Fitting an antibody to a cyclic nucleotide-binding domain

How can an antibody hold a surface where an arginine sits beside glycines, with nonpolar patches and acidic residues nearby? Charges need partners, glycines offer little but backbone, and nonpolar groups need close packing. This is the problem posed by a cyclic nucleotide-binding domain-containing protein from Pseudonocardiales. All structures and binding outcomes here are computed predictions, with no assay behind them.

Target sequence: MSSPPAPGLYCVFRRREVVIPAGDQLPYVDEDWADALVVVASGEVDLCCSRGGSRRFGPGSLLFFVGLGLVALRNPGLGPTVLVAHSRS

Starting antibody Fv, the first lead: VH: QVQLVQSGAEVKKPGSSVKVSCKASGDTSNIYTSSWVRQAPGQGLEWMGGINLLRGKPNYAPKFQDTVTITADKSTNTVYMEMRSLRSEDTAVYYCASFGYSNDDGDLVAPWGQGTLVTVSS VL: QSALTQPASVSGSPGQSITISCTGTSSDFGDYSEVSWYQQHPGKAPKLMIFDVSKRPSGVSNRFSGSKSGNTASLTISGLQVEDEADYYCSSASGIRKVDVFGGGTKLTVL

Computed backbone of the complex, before any changes:
């Protein structure tokens, strides 16, 4: 029987885009963003915490969302916000 | 506007359980978490636990982890707190409080229920 | 869970400023912890006055301000009014630790 390739030499990332319309927001749970490296590709995003605290990030920001206690991702701007998530799963 | 309306006062015997409801009305689409906070007569506020409403996952203060169960029913916009093995020192007003953001302007929405008096006496 | 430390009472005269302190541990006030302040009049549910250390919800007077330095948060009420007489609670919440902690409460008397 032939052996499969040696898979430990390669990384495979899944890529997805998430668009948040202007002035809109998405509910957040860690499970939807597991092991994702997130790039703010355009627009701004507010990372919103459980008691109203928030932090704003603009284009080019490189973010890990999991474990920060987020409850929502909000677009504070007048145009769409595009997030690109790269994850192994 | 979000309003929280809690179930009515209860009188319980030691060793029994109580289940208090908290129904949300109004623009509830962006309410993301709810908490239960109690206040014994003449005492301060004590956080008991909370629940993430999107996934239904509760978490509890260590003191209440073995006696309290928090659940949510999305179809009725109602959160429940059940406390078992009641003792006289559990006599308190029990509040629900929620947190989210308004659809209109993204402002904080942090309503509290009116409170539910639970009296535990023999 | 331990309570945050607040003075039992403070007092002030109408028009003056007062400050209520709230002291916790480094884990209570660490990164990603949110500090809130609540006002409670007798027989009423608490009302959120300050969130995320220093922000005010819509409808809350700018006479209320919040700050934090190290392990001590502060609520300042300027231009004190008779209706400000109430109990005040601080809290620290962390989505990371999934624990909220309240202070013991402070009774504000307006003389």
């Amino acid at each position: 029987m032939s052996s499969p390739p040696a898979p430990g030499l390669y990384c495979v990332f899944r890529r997805r885009e998430v668009v948040i319309p202007a002035g809109d927001q998405l509910p957040y749970v860690d499970e939807d963003w597991a092991d994702a490296l997130v790039v703010v590709a355009s627009g701004e995003v507010d990372l919103c915490c459980s008691r109203g605290g928030s932090r704003r990030f603009g284009p080019g920001s490189l973010l890990f969302f999991v474990g920060l206690g987020l409850v929502a991702l909000r677009n504070p701007g007048l145009g769409p916000t595009v997030l690109v998530a790269h994850s192994r799963s | 506007q979000v309003q929280l309306v809690q179930s009515g006062a209860e009188v319980k015997k030691p060793g029994s359980s109580v289940k208090v409801s908290c129904k949300a009305s109004g623009d509830t689409s962006n309410i993301y978490t709810s908490s239960w906070v109690r206040q014994a007569p003449g005492q301060g506020l004590e956080w008991m636990g909370g629940i993430n409403l999107l996934r239904g996952k509760p978490n509890y203060a260590p003191k209440f982890q073995d006696t309290v169960t928090i659940t949510a029913d999305k179809s009725t916009n109602t959160v429940y707190m059940e406390m078992r093995s009641l003792r006289s020192e559990d006599t308190a007003v029990y509040y629900c409080a929620s947190f989210g953001y308004s659809n209109d302007d993204g402002d904080l929405v942090a309503p509290w229920g009116q409170g539910t008096l639970v009296t535990v006496s023999s | 869970q331990s309570a945050l430390t607040q003075p039992a009472s403070v007092s002030g005269s109408p028009g003056q400023s007062i400050t209520i302190s709230c002291t916790g541990t480094s884990s209570d006030f660490g990164d990603y912890s949110e500090v809130s302040w609540y006002q409670q009049h007798p027989g009423k549910a608490p009302k959120l006055m300050i969130f995320d250390v220093s922000k005010r919800p819509s409808g809350v007077s700018n006479r209320f301000s919040g700050s934090k330095s190290g392990n001590t948060a502060s609520l300042t009420i300027s231009g004190l009014q008779v209706e400000d007489e109430a109990d005040y609670y601080c809290s620290s919440a962390s989505g990371i630790r999934k624990v909220d902690v309240f202070g013991g409460g402070t009774k504000l008397t307006v003389l």

Antibody residues are marked HC or LC, for heavy or light chain, and unmarked residues are the target's. Numbering runs sequentially along each chain rather than following an antibody scheme.

What happens with HC Leu54Glu + LC Asp52Glu? The CDR-H2 leucine rests on Pro27 and Val29, while the CDR-L2 aspartate touches Gly53 and forms a salt bridge with the target's Arg55. The variant ranks worse and is dropped. Its pose is too uncertain to say which edit is responsible.

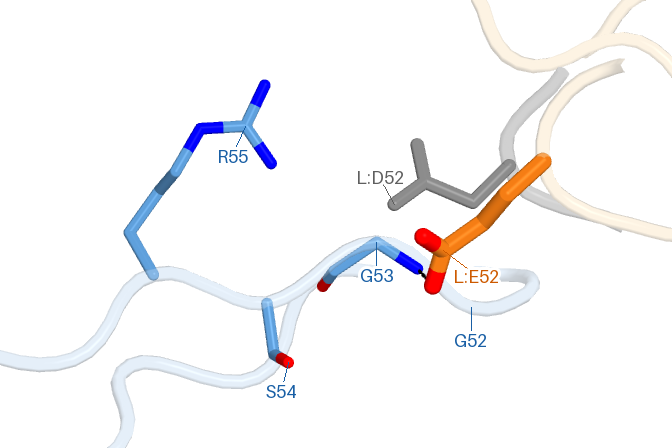
LC Asp52Glu near target Gly53 and Arg55, with the old side chain gray, the new one orange and target residues blue. In every panel, a dashed line is a polar contact in that particular model; the description keeps to bonds found in a majority of the models.

What about HC Gly106Ile + LC Ile96Val? The CDR-H3 glycine grazes Arg74, and the CDR-L3 isoleucine lies against Leu68. Predicted affinity is lower, so the start remains the lead. No reliable pose emerges, though a stiffer loop or reduced nonpolar contact could be the cause.

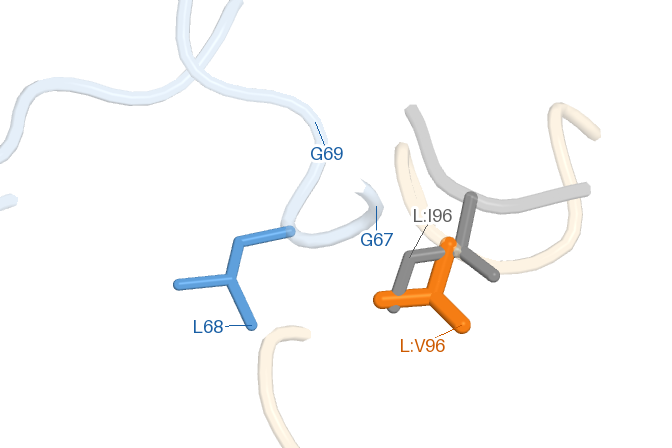
LC Ile96Val beside target Gly67, Leu68 and Gly69.

How does HC Tyr32Phe + HC Leu54Glu fare? The CDR-H1 tyrosine hydrogen-bonds to Gln25 and covers Pro27, Val71 and Ala72, while the leucine meets Pro27 and Val29. This variant ranks far better and becomes the current lead. The phenylalanine keeps the packing without the hydrogen bond, and the glutamate keeps the leucine's partners. HC Lys57 gains a salt bridge to Glu31 and HC Tyr101 bonds to the Gly53 backbone, while LC Asp52 loses its salt bridge. The interface seems to resettle, but neither edit can yet take the credit.

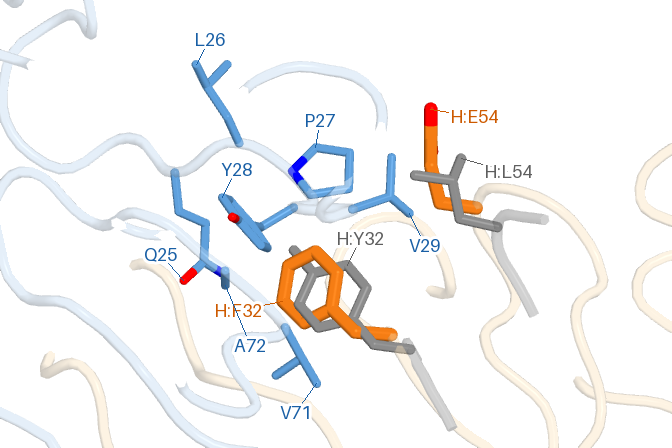
HC Tyr32Phe + HC Leu54Glu with target Gln25, Pro27, Val29, Val71 and Ala72.

What comes of HC Gly106Trp + LC Asp100Ser? The glycine hardly reaches Arg74, whereas the CDR-L3 aspartate forms a salt bridge with Arg51. Predicted affinity is far lower, and both edits are discarded. The model cannot place the antibody confidently. Added bulk and the loss of a countercharge are both plausible causes.

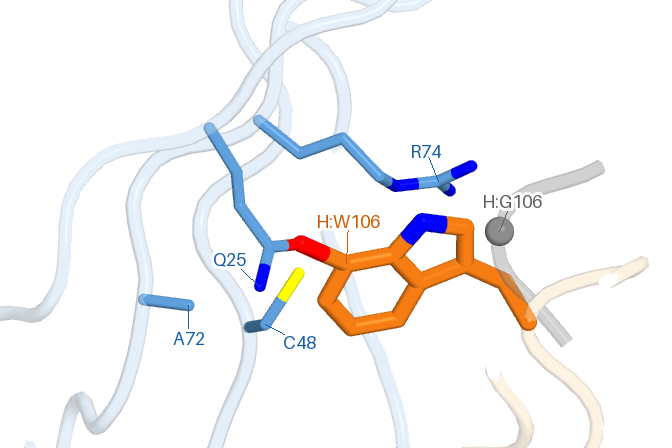
HC Gly106Trp near target Gln25, Cys48, Ala72 and Arg74.

What does HC Phe32Tyr do alone? The phenylalanine sits against Gln25, Pro27, Val71 and Ala72. The variant ranks better and takes over as the current lead. The restored hydroxyl bonds to Gln25 again while the ring keeps its packing, which probably explains the gain. Only HC Leu54Glu now differs from the start, so that edit accounts for the earlier advance, although its own contacts do not show why.

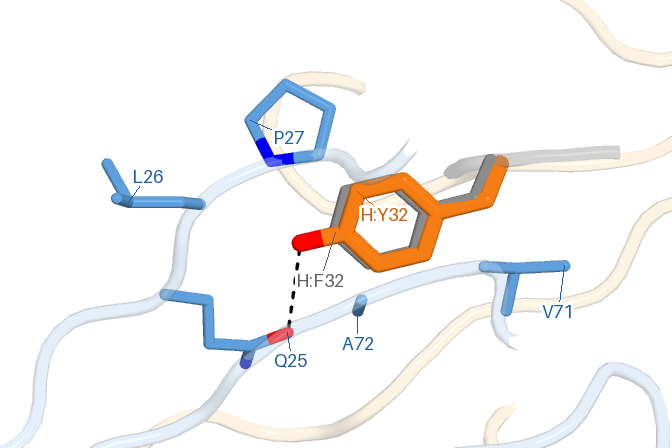
HC Phe32Tyr among target Gln25, Pro27, Val71 and Ala72.

How about HC Tyr32Val + HC Ser35Asp, both in CDR-H1? The tyrosine bonds to Gln25 and covers the nonpolar patch, and the serine hydrogen-bonds to Arg51. The pair ranks far worse and is set aside. Aspartate makes a salt bridge with Arg51, but valine reaches only Val71. Losing the ring may outweigh the new charge pair, or the aspartate may itself fit poorly.

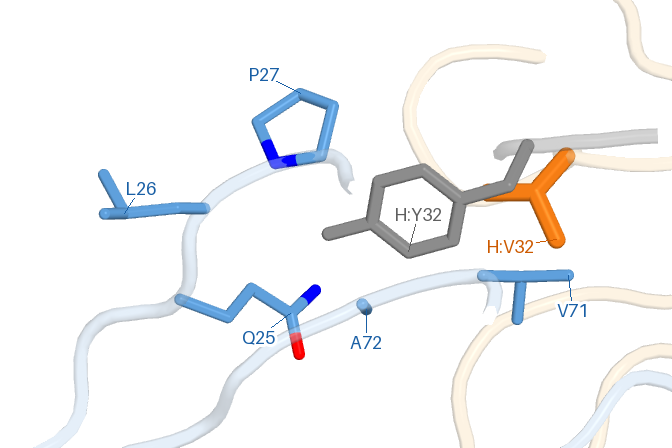
HC Tyr32Val with target Gln25, Pro27, Val71 and Ala72.

What follows from HC Tyr101Gly + LC Asp100Ser? This CDR-H3 tyrosine lies along Cys48, Cys49 and Gly52, bonds to the backbone of Cys49, Gly52 and Gly53, and meets Gln25 through its own backbone. The aspartate pairs with Arg51. Predicted affinity falls far below the current lead's. No dependable pose remains, probably because a broad anchor and a countercharge are removed together.

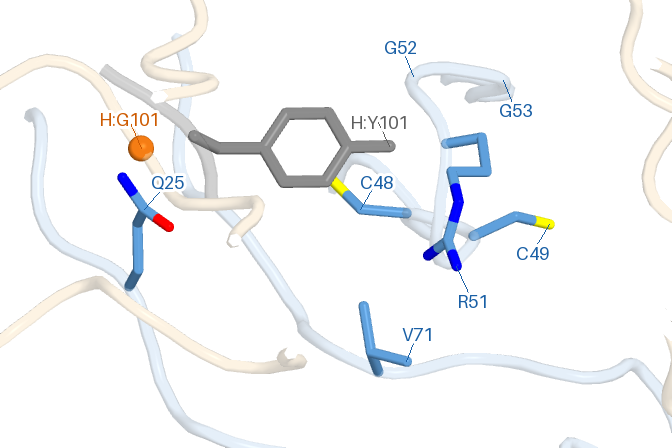
HC Tyr101Gly laid onto the earlier design's pose, near target Cys48, Cys49, Gly52 and Gly53.

Where does LC Ser36Lys + LC Phe51Tyr lead? The CDR-L1 serine only brushes Arg51, and the framework phenylalanine rests on Gly52. The result ranks far worse and is not kept. Tyrosine still meets Gly52, but lysine presses on Arg51, which loses its contacts with HC Thr33, HC Ser35 and HC Leu108. Crowding and like-charge repulsion are likely, though the edits are not separated.

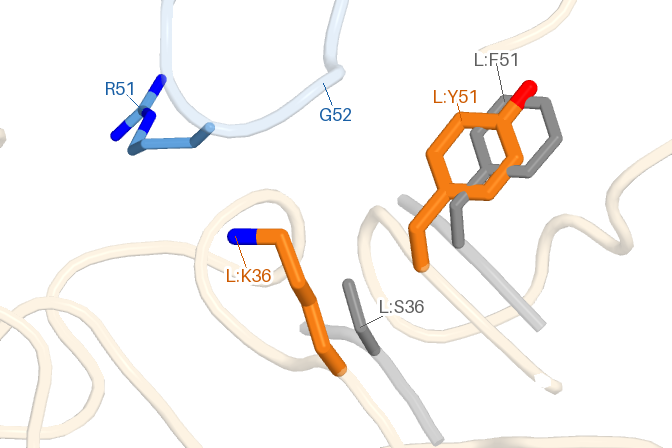
LC Ser36Lys + LC Phe51Tyr beside target Arg51 and Gly52.

And LC Phe51Asn + LC Asp100Glu? The phenylalanine touches Gly52, and the aspartate pairs with Arg51. Predicted affinity is higher, making this the current lead. Asparagine hydrogen-bonds to the Arg51 backbone, glutamate preserves the salt bridge, and LC Lys55 gains a bond to the Gly52 backbone. Exposed backbone may suit a small polar neighbor better than a ring, but either edit could supply the gain.

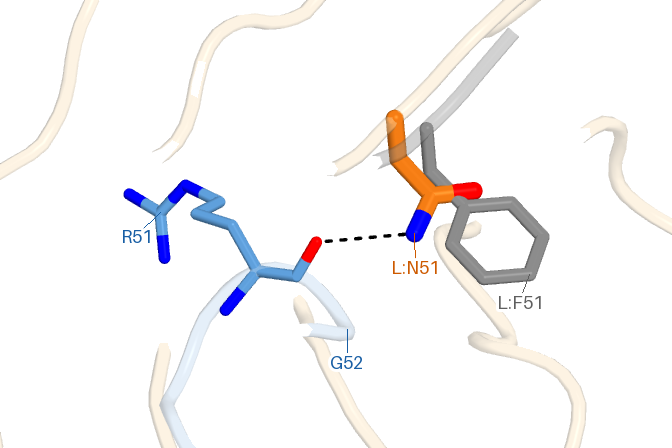
LC Phe51Asn next to target Arg51 and Gly52.

What is the effect of LC Ser36Tyr by itself? The serine makes only glancing contact with Arg51. This variant ranks far worse, so serine stays. The tyrosine leans on Arg51 and bonds to its backbone, but LC Glu34 loses its bonds to the Arg51 and Gly52 backbone. As with lysine here, a large side chain seems to displace better partners.

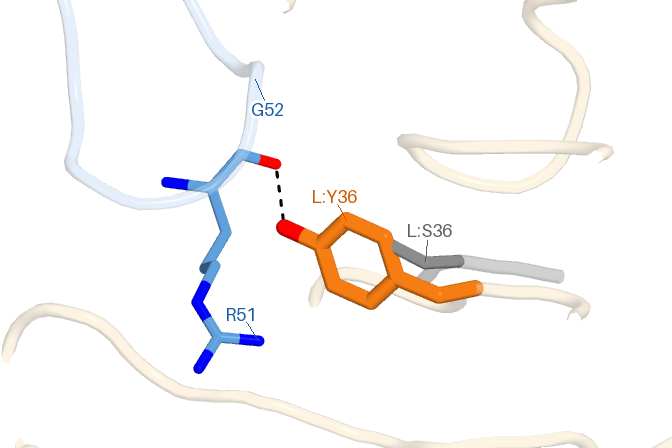
LC Ser36Tyr near target Arg51 and Gly52.

What does HC Arg55Gln change? This CDR-H2 arginine touches Val29 and forms a salt bridge with Asp32. Predicted affinity is about the same, and the current lead keeps its arginine. Glutamine retains Val29 and hydrogen-bonds to Glu31, so one polar contact apparently substitutes for another.

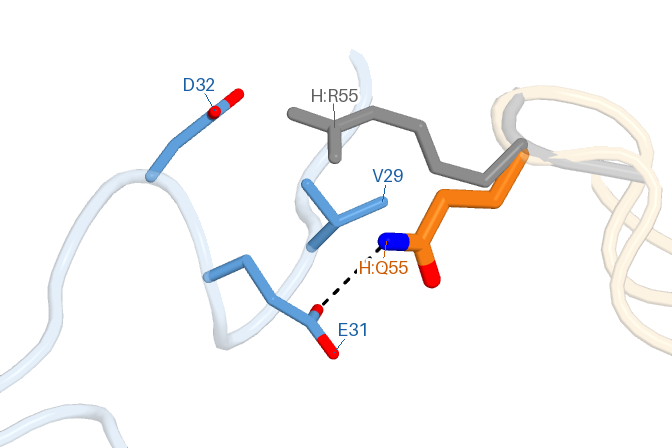
HC Arg55Gln with target Val29, Glu31 and Asp32.

How does HC Tyr101Gln + LC Asp52Leu compare? The tyrosine runs along the stretch from Cys48 to Gly53, and the aspartate now rests on Gly52 and Gly53. The variant ranks far worse and is rejected. Its placement is uncertain. Glutamine may lack the ring's packing surface, and leucine offers no polar group to the exposed backbone.

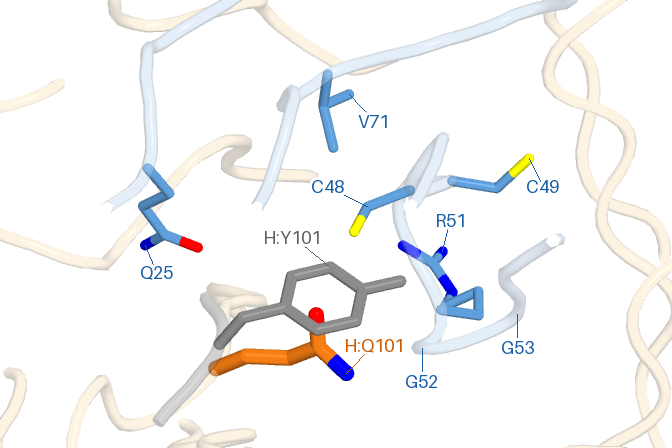
HC Tyr101Gln near target Cys48, Cys49, Gly52 and Gly53.

What about LC Asp52Glu on its own? The aspartate sits against Gly52 and Gly53. Predicted affinity is lower, so aspartate remains. Glutamate adds a bond to the Gly53 backbone, but HC Tyr101 loses its bond there, and LC Glu34 loses those to Arg51 and Gly52. The extra length seems to disturb its neighbors, which may also explain the first variant, where this edit accompanies the favorable HC Leu54Glu.

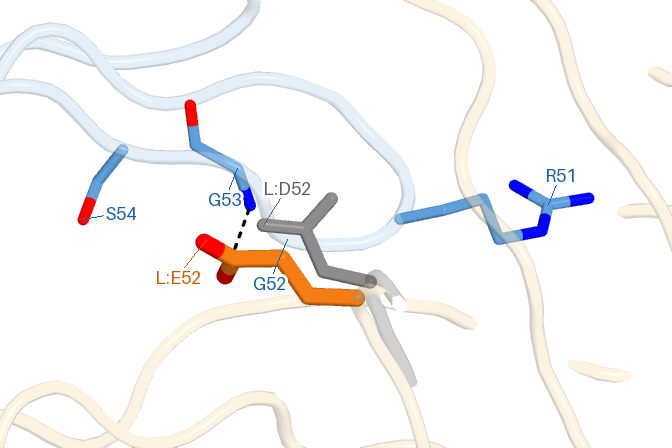
LC Asp52Glu beside target Arg51, Gly52 and Gly53.

What happens under HC Phe99Met + LC Asp52Leu? The CDR-H3 phenylalanine lies against Arg51, and the aspartate against Gly52 and Gly53. The combination ranks far worse and goes no further. Without a trustworthy pose the cause stays open, though methionine lacks a flat face for arginine and the leucine is common to both this and an earlier poor variant.

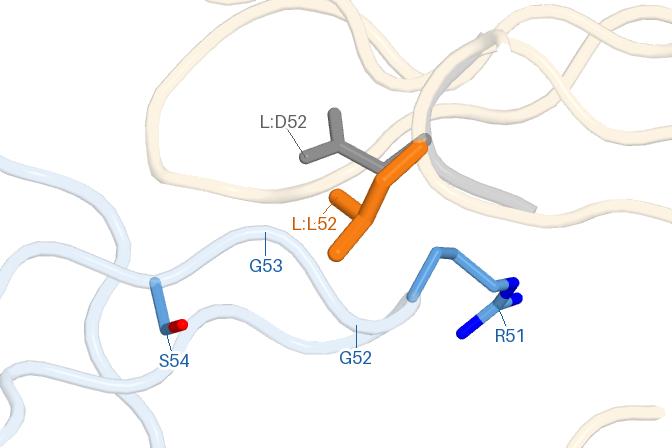
LC Asp52Leu laid onto the earlier design's pose, near target Arg51, Gly52 and Gly53.

What results from HC Arg55Leu + HC Phe99Asn? The arginine meets Val29 and Asp32, and the phenylalanine meets Arg51. Predicted affinity is far lower, leaving the current lead in place. The model settles on no clear arrangement. Losing the ring may matter, but leucine also cannot make the polar contact that arginine and glutamine provide.

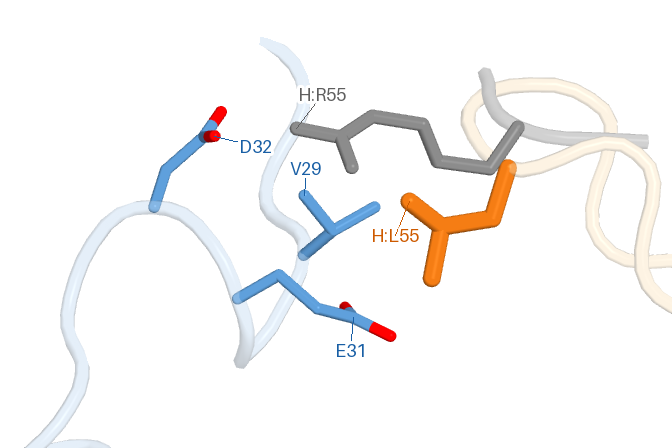
HC Arg55Leu laid onto the earlier design's pose, with target Val29, Glu31 and Asp32.

How does HC Leu108Met + LC Gly95Pro turn out? The CDR-H3 leucine touches Arg51 and Gly52, and the CDR-L3 glycine just skims Gly69. The variant ranks about level with the current lead and is not adopted. Methionine keeps the same partners, and proline reaches Cys49 while LC Ile96 leaves Leu68, so the changes may cancel.

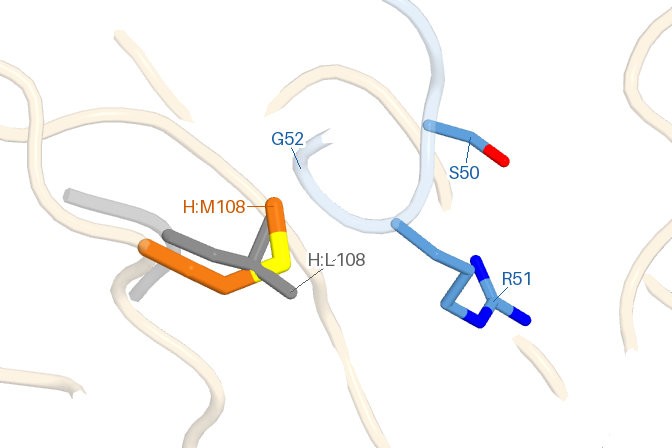
HC Leu108Met near target Ser50, Arg51 and Gly52.

The best design overall carries HC Leu54Glu + LC Phe51Asn + LC Asp100Glu. It ranks far better than the start, and its interface is predicted with confidence.

Final sequence: VH: QVQLVQSGAEVKKPGSSVKVSCKASGDTSNIYTSSWVRQAPGQGLEWMGGINLERGKPNYAPKFQDTVTITADKSTNTVYMEMRSLRSEDTAVYYCASFGYSNDDGDLVAPWGQGTLVTVSS VL: QSALTQPASVSGSPGQSITISCTGTSSDFGDYSEVSWYQQHPGKAPKLMINDVSKRPSGVSNRFSGSKSGNTASLTISGLQVEDEADYYCSSASGIRKVEVFGGGTKLTVL

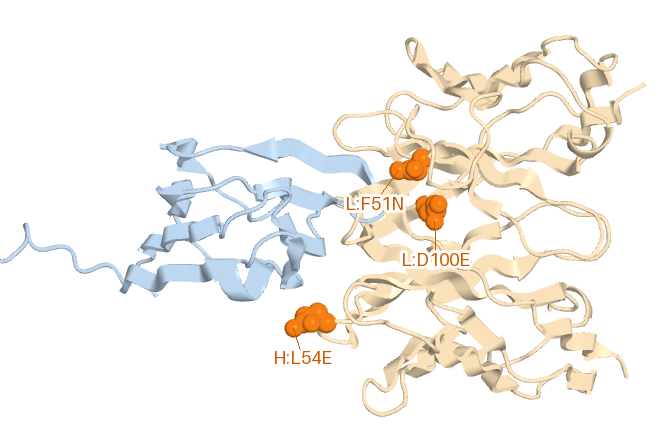
The whole final complex, with the target pale blue, the binder pale orange and side chains that differ from the start as orange spheres.

So what does this target want? The predictions favor surrounding Arg51 with an acid at LC 100, a small hydrogen-bonding residue at HC 35, and packing from HC Phe99 and HC Leu108. The backbone from Cys49 to Gly53 is served by HC Tyr101, LC Glu34, LC Asn51 and LC Lys55. Several of these preferences rest on contacts or paired edits alone. Better isolated are tyrosine at HC 32, which covers Pro27, Val71 and Ala72 while bonding to Gln25, and glutamate over leucine at HC 54. Either arginine or glutamine suits HC 55.

The predictions argue against bulk at LC 36, a longer side chain at LC 52 and, less certainly, replacing the interface aromatics of the heavy chain with nonaromatic residues or enlarging HC Gly106. Above all, they disfavor a new contact that costs the existing hydrogen bonds around Arg51 and its neighboring glycines.